Student: The target is a B12-binding domain-containing protein from Pseudonocardiaceae: AGPAPDGPTGRHGGRGLRLPDAAPRVRGLGRAALALDPVALDAVLADSIAAVGVAATWDEVARPVLVAIAERWERTATGVETEHLLSECLLRAFHRVVDATTVTRPARPVLLAAVPDEVHTLPLAALAAVLAERGIGARPLASLPEASLRAAVDRTGPAAVFLWAHAPGPHLVGLFADLPRPRPGCRWIVGGPGWAGQDLPADVRRCGSLDDAADQVERAGTG

The starting nanobody is: QVQLVESGGGLVQAGGSLRLSCAASGSISSIFYMGWYRQAPGKERELVAAILTRSGKTYYADSVKGRFTISRDNAKNTVYLQMNSLKPEDTAVYYCAATRPYTFEAYWGQGTQVTVSS

Computed backbone of the complex, before any changes:
Amino acid sequence: AGPAPDGPTGRHGGRGLRLPDAAPRVRGLGRAALALDPVALDAVLADSIAAVGVAATWDEVARPVLVAIAERWERTATGVETEHLLSECLLRAFHRVVDATTVTRPARPVLLAAVPDEVHTLPLAALAAVLAERGIGARPLASLPEASLRAAVDRTGPAAVFLWAHAPGPHLVGLFADLPRPRPGCRWIVGGPGWAGQDLPADVRRCGSLDDAADQVERAGTG
Amino acid sequence: QVQLVESGGGLVQAGGSLRLSCAASGSISSIFYMGWYRQAPGKERELVAAILTRSGKTYYADSVKGRFTISRDNAKNTVYLQMNSLKPEDTAVYYCAATRPYTFEAYWGQGTQVTVSS
């Protein structure tokens, strides 16, 4: 027996990604992701980064497709493999930016970490790539327990530390009460919605975007 | 545009209970987490409880553990906050917040007043 006919519209909203009015790059990335085509994914990402940079690629191309994949998974219970492949291709694209860029690093290092138990760390790789585009070297350290973060700060004396938190959690309460404040001063920067509503010291900087985070890191490098 | 609508606030005696609800509508159809925050006069907004929509994992502020329960309607983008054993220090405006994957900022509701009289 042949395949059952689909509906007459030619659109498959229940099986496809919902990307209404999306720009061609967003639709192209979405198609490549659903096809599980890493060569096409790499090409779309490389073209986008070359045209508009890492931050715009993340905000305007990658993130909309990641959101659409998550929405499809909620509808269909399918698509973990699509998300995983796109994430791998994004990491590869961001690492290529870092590797291709000559960094005129600050004299002291820049650390990028996620709070304990944070599993959504792709934004750290994106931020490292944005910083690399600006000639700034950074050390992404993934998620760290509080004691490990303290040890890294004590050992390296960084100019800036960026902490990513996507989800709230018990480790965020009072985190800055015990964190070191080295001399010369370290700029502490936080990003992600997990920090919403947290009582933060006045000298800790909140960021609303990758570009904002990179701006804050760059300012630390000048002092 | 994302809209979050809170309901269920009001005046209640110490020791009493209230149930807050928050429904997400508009252009947000996939939410990574939803949570409740509160702000008392002259104080910073603080996290009360949150739930990750996919796993169901929950988080609570120490001040409300054992008294408050966050839950989610699996069929809808709606969360509830069951508040038991209420104390006067729970008096605040309660705000609902929601996030979509990989965003830097949360979406916020307008807030609902909870007043606990002694």

Tutor: All structures and effects on binding here are a model's predictions, presumably reasonable guesses rather than measurements.

Student: Counting sequentially along each chain, take the binder's Ile28→Thr. Is this candidate better, worse or equivalent?

Tutor: Equivalent, by prediction. In CDR1, Ile28 has no stable contact with the target, and threonine only grazes the target's Glu74, so the position seems peripheral. The starting design remains the running best.

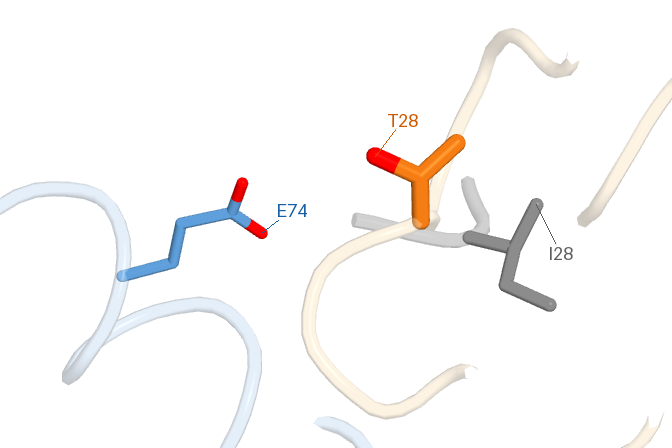
Ile28→Thr near the target's Glu74, with the old binder overlaid on the new pose, the old side chain gray, the new one orange and target residues blue. The close-ups each come from a single predicted structure, whose polar contacts are dashed; the description keeps to bonds found in a majority of the models.

Student: Which direction does affinity move with Thr103→Glu?

Tutor: Upward, in the prediction. This CDR3 threonine only brushes the target, whereas glutamate forms a salt bridge with Arg63 on a target helix. Pairing opposite charges probably outweighs the hydrogen bond lost between the binder's Tyr33 and the target's Pro193 backbone. This becomes the running best.

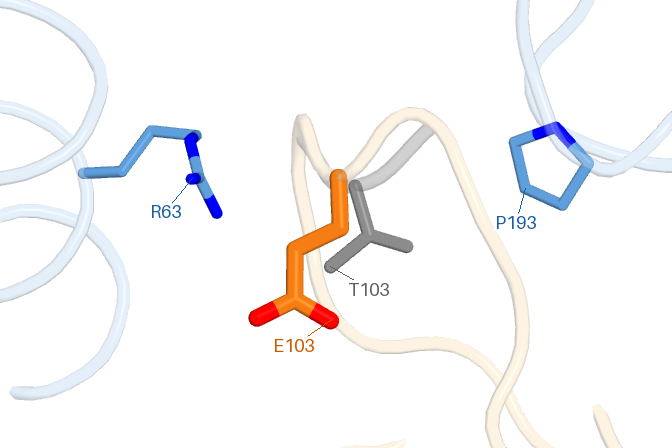
Thr103→Glu with the target's Arg63 and Pro193.

Student: Is Arg54→Pro likely to gain or lose affinity?

Tutor: Likely neither; predicted affinity holds. In CDR2, Arg54 skims the target's Ala70, Trp73 and Glu74, while proline makes no lasting contact. Apparently the arginine contributes little, despite the nearby acid. The substitution is not kept.

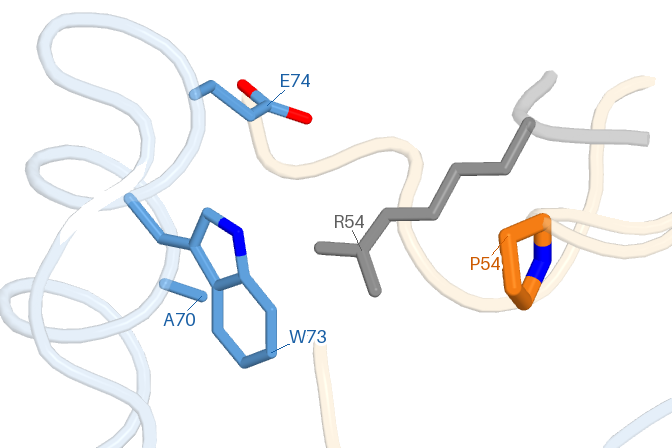
Arg54→Pro with the target's Ala70, Trp73 and Glu74.

Student: Any binding benefit from Pro101→Asn with Phe104→Val?

Tutor: None; the pair is a large predicted liability and is dropped. In CDR3, Phe104 fills a target pocket lined by Phe162, Trp164, Gly191 and the stretch from Cys207 to Leu210, which valine hardly reaches. Position 101 touches lightly either way, but removing proline may loosen the loop. Either substitution could be responsible.

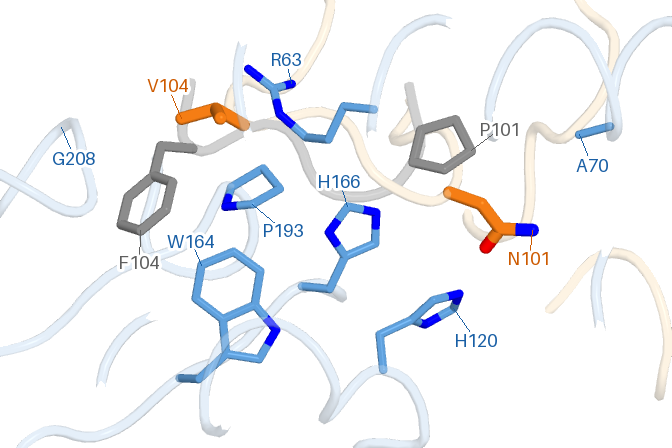
Pro101→Asn and Phe104→Val amid target residues including Arg63, Trp164 and His166.

Student: After Ser30→Val and Phe104→Gly, does binding go down?

Tutor: No, it is predicted to stay level. In CDR1, valine keeps serine's contact with the target's Ala70 but loses Glu71, and glycine vacates the Phe104 pocket. The binder's Tyr33 regains its hydrogen bond to the target's Pro193, and the binder's Ala50 meets the target's Pro168, yet the contacts don't really explain why so large a loss is tolerated. Neither substitution is kept.

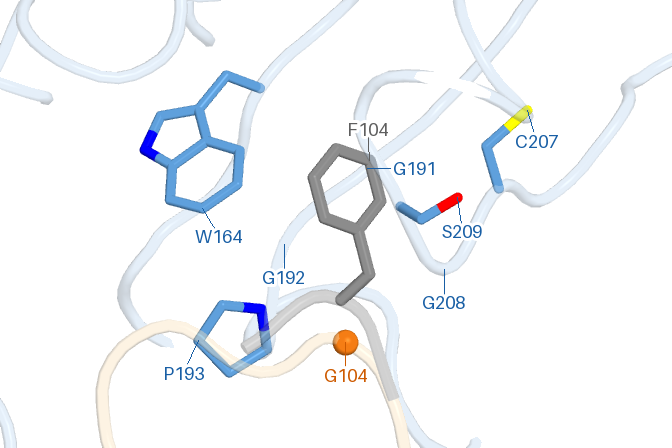
Phe104→Gly with target residues including Trp164, Pro193 and Cys207.

Student: How does Tyr102→Asn with Phe104→Thr compare with the running best?

Tutor: It is a far worse predicted binder and is discarded. In CDR3, Tyr102 nestles among the target's Trp58, Arg63, Leu66, His120, Leu122 and Pro123, hydrogen-bonding to Glu83 and, through its backbone, to His166. Replacing both rings with small polar groups plausibly removes too much packing, but the candidate's placement is too uncertain to describe new contacts.

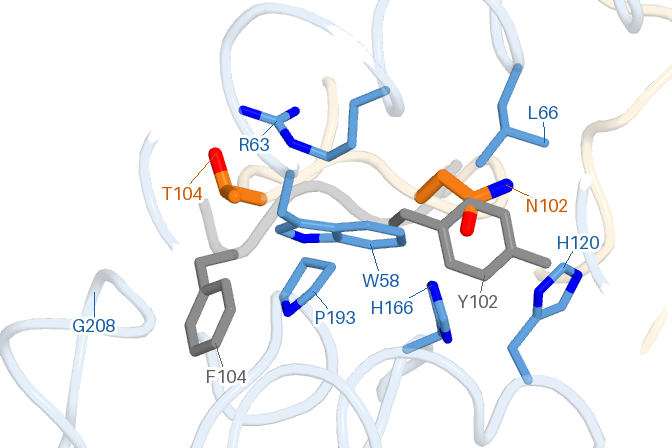
Tyr102→Asn and Phe104→Thr with target residues including Trp58, His166 and Gly208.

Student: Which way does Tyr102→Phe move affinity?

Tutor: Nowhere; the prediction stays put. Phenylalanine keeps most of the packing and the backbone bond to the target's His166, while giving up Leu122 and the hydrogen bond to Glu83. That suggests the ring matters more than its hydroxyl. The running best retains tyrosine.

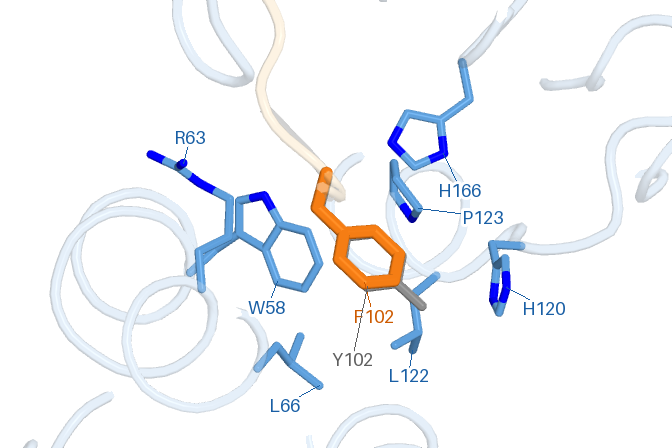
Tyr102→Phe with target residues including Trp58, Leu66 and His166.

Student: Should Ala106→Pro gain or lose affinity?

Tutor: It is expected to gain. This CDR3 alanine scarcely reaches the target's Pro193, whereas proline rests against both Pro193 and Ala196, and the binder's Tyr33 recovers its hydrogen bond. A compact nonpolar ring seems to suit this surface and may also stiffen the loop. This is now the running best.

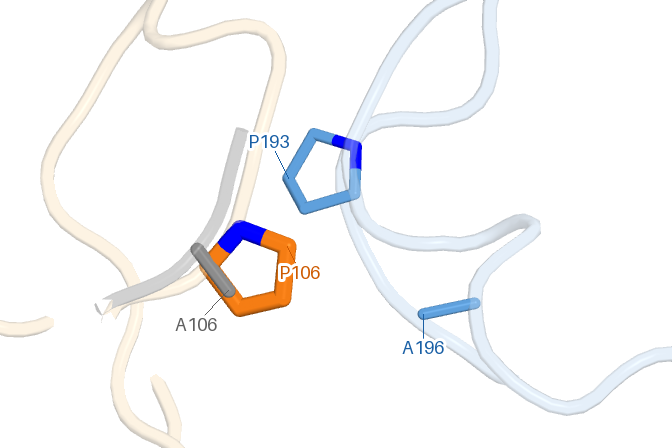
Ala106→Pro with the target's Pro193 and Ala196.

Student: Is there a benefit from Phe32→Leu with Thr99→Ala?

Tutor: Yes, a predicted benefit. In CDR1, leucine keeps phenylalanine's contact with the target's His166 and trades Ala167 for His120. In CDR3, alanine lies against the target's Pro193, as threonine does. The binder's Ala50 and Tyr59 gain packing on the target's Pro168, though Ser30 and Glu105 lose contacts. Smaller side chains may let the binder settle closer, but neither can be credited alone. Both join the running best.

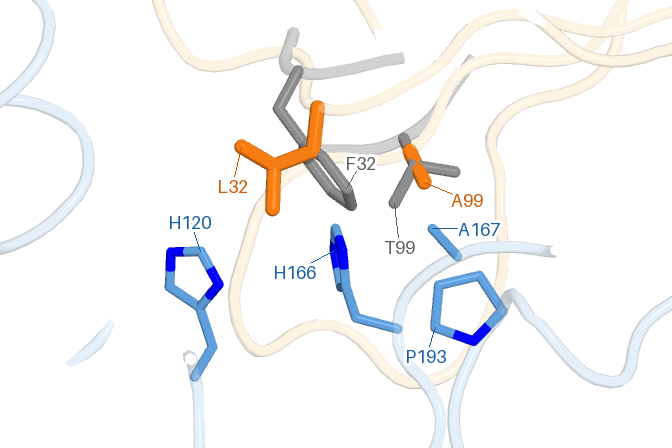
Phe32→Leu and Thr99→Ala with the target's His120, His166, Ala167 and Pro193.

Student: Does binding fall after Pro106→Phe?

Tutor: Yes, predicted binding falls sharply. Phenylalanine keeps proline's contacts and adds the target's Pro168, but the binder's Ser27, Tyr33 and Leu47 lose their hydrogen bonds to the target's Glu71, Pro193 and Gly197, respectively. The bulky ring probably nudges the binder out of position. Proline stays.

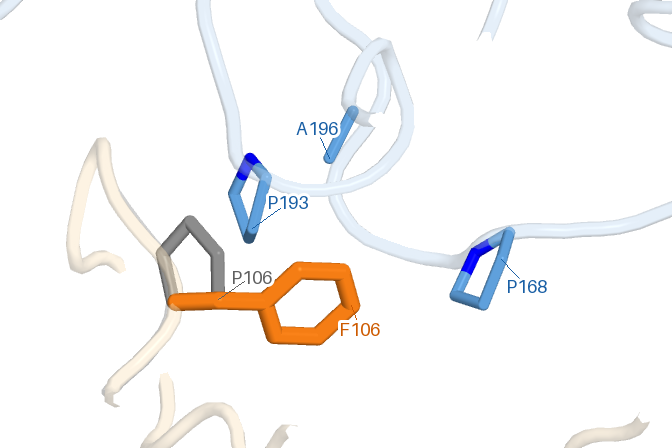
Pro106→Phe with the target's Pro168, Pro193 and Ala196.

Student: Evaluate Ser27→Ile with Pro106→Glu: better, worse or equivalent?

Tutor: Worse, as modelled. In CDR1, isoleucine cannot make serine's hydrogen bond to the target's Glu71. Glutamate keeps contact with the target's Ala196 and forms a salt bridge with Arg206, but leaves Pro193. The new charge pair apparently fails to repay the combined losses, so neither substitution is kept.

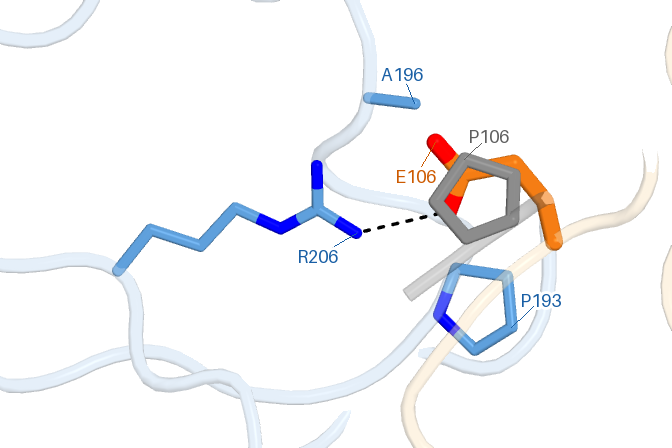
Pro106→Glu with the target's Pro193, Ala196 and Arg206.

Student: Where does affinity go with Ala99→Glu?

Tutor: Steeply downward, in the prediction. Glutamate still touches the target's Pro193 and adds packing and a hydrogen bond with His166, while the binder's Tyr59 slips off the target's Pro168. Crowding a charged group into a site that suits alanine probably costs more than the bond returns. Alanine stays.

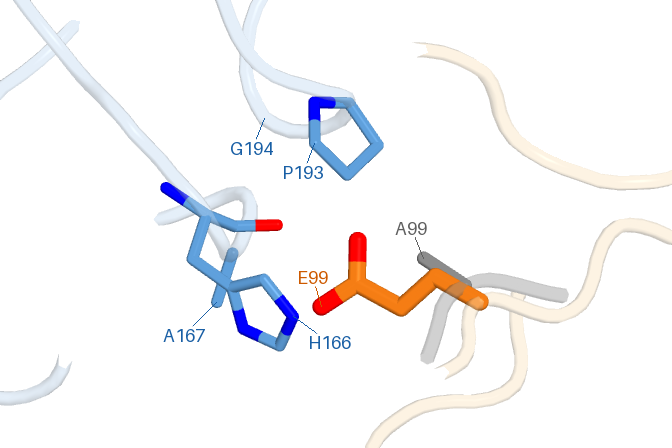
Ala99→Glu with the target's His166, Ala167, Pro193 and Gly194.

Student: Would you expect a gain or a loss from Ser27→Ala with Phe104→Leu?

Tutor: A likely loss of affinity. Alanine gives up the hydrogen bond to the target's Glu71, and leucine covers only the Trp164, Gly208 and Ser209 part of the pocket. The binder's Tyr33, Tyr59 and Pro106 also lose contacts, although Tyr102 gains a bond to the target's Glu83. The blame cannot be divided, and the running best stands.

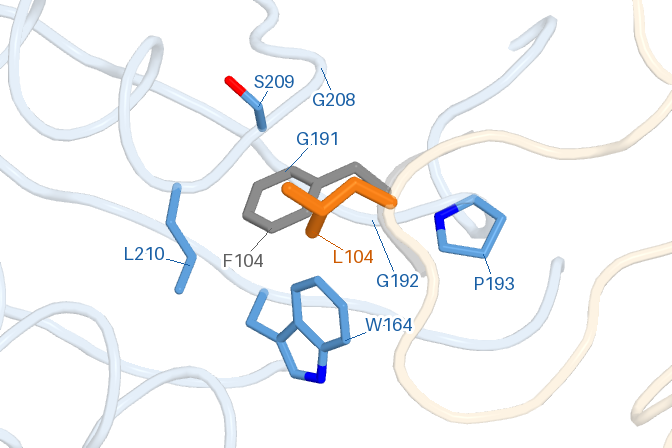
Phe104→Leu with target residues including Trp164, Gly208 and Leu210.

Student: Does Phe104→Thr alone bring any benefit?

Tutor: None; it is a predicted liability. Threonine exchanges the ring's broad packing for a hydrogen bond to the target's Gly208 backbone. The binder's Arg100 gains a salt bridge with the target's Glu71, but Glu103 loses its own and Tyr33 loses its hydrogen bond. With nothing else substituted, this suggests the ring helps hold this design in place. Phenylalanine stays.

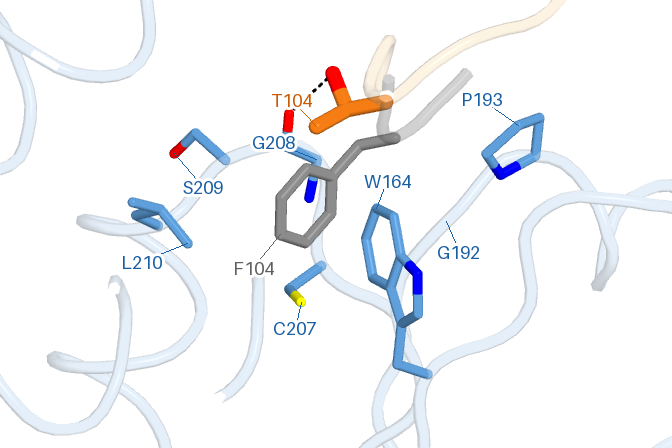
Phe104→Thr with target residues including Trp164, Cys207 and Gly208.

Student: And after Phe104→Ser, does binding go down?

Tutor: Yes, a long way in the prediction. Serine also bonds to the target's Gly208 backbone in place of the ring's packing, and the binder's Ser29, Tyr33 and Tyr59 lose contacts. A small polar group seems a poor exchange, though size alone cannot be the reason, given the level result for glycine alongside Ser30→Val. The running best is unchanged.

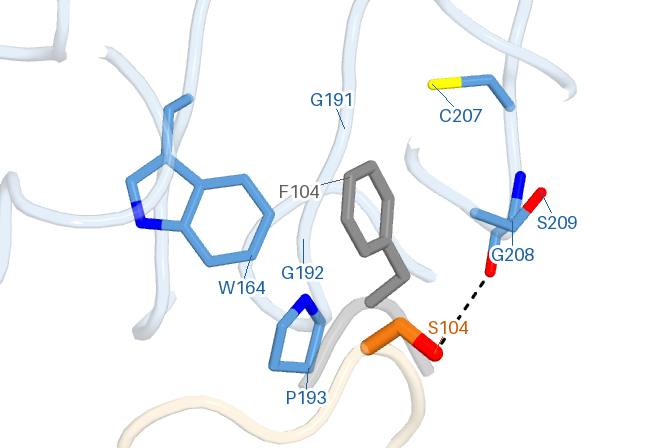
Phe104→Ser with target residues including Trp164, Gly191 and Gly208.

Student: Is Tyr102→Gln with Phe104→Met a better, worse or equivalent binder?

Tutor: A worse one, by prediction. Glutamine keeps the target's Trp58, Arg63 and Pro123 and makes a backbone bond to His166, but loses Leu66, His120 and Leu122. Methionine reaches the target's Trp164 and Cys207 through Ser209, but misses Phe162, Gly191 and Leu210. These flexible chains seem to fill the pockets less fully than rings, though their separate effects are unknown. Neither is kept.

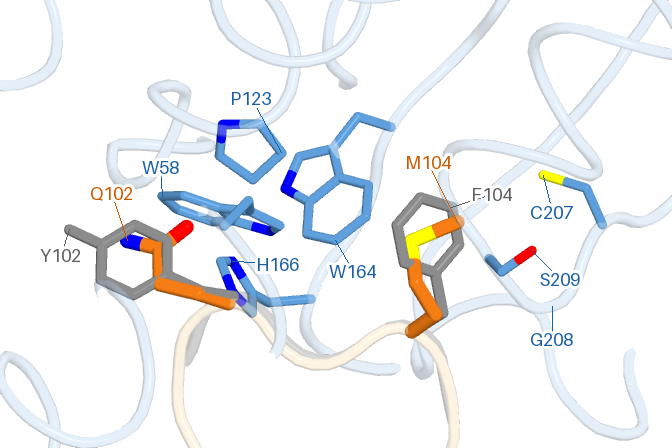
Tyr102→Gln and Phe104→Met with target residues including Trp58, Pro123 and Trp164.

Student: Which design is best overall?

Tutor: The one carrying Phe32→Leu, Thr99→Ala, Thr103→Glu and Ala106→Pro. It is predicted to bind far better than the start, with a confidently modelled interface: QVQLVESGGGLVQAGGSLRLSCAASGSISSILYMGWYRQAPGKERELVAAILTRSGKTYYADSVKGRFTISRDNAKNTVYLQMNSLKPEDTAVYYCAAARPYEFEPYWGQGTQVTVSS

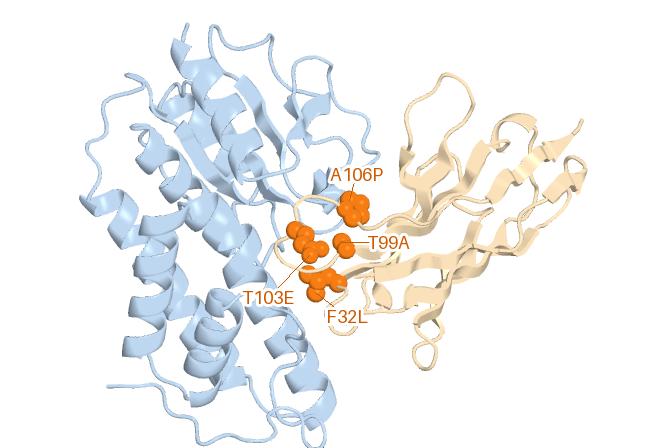
The whole final complex, with the target pale blue, the binder pale orange and the side chains that differ from the start as orange spheres.

Student: What does this target want from a binder?

Tutor: The predictions favor a CDR3 with aromatic rings at 102 and 104, filling the target's pockets around Trp58 and Trp164. Tyrosine or phenylalanine serves at 102. Phenylalanine is the safest choice at 104, although the glycine candidate leaves doubt that it is essential. Between them, glutamate at 103 pairs with the target's Arg63. Against the target's Pro193, compact nonpolar residues are favored: proline at 106, and alanine at 99, whose support comes jointly with leucine at 32.

Around this core, the favored design keeps the binder's Tyr33 bonded to the target's Pro193 backbone, Ser27 bonded to Glu71, and Leu47, Ala50 and Tyr59 against Pro168. Binder positions 28 and 54 appear tolerant of change. The predictions argue against a bulky ring at 106, glutamate at 99, serine or threonine at 104, and giving up both aromatic rings. A new hydrogen bond or salt bridge is not expected to help when it costs the surrounding fit.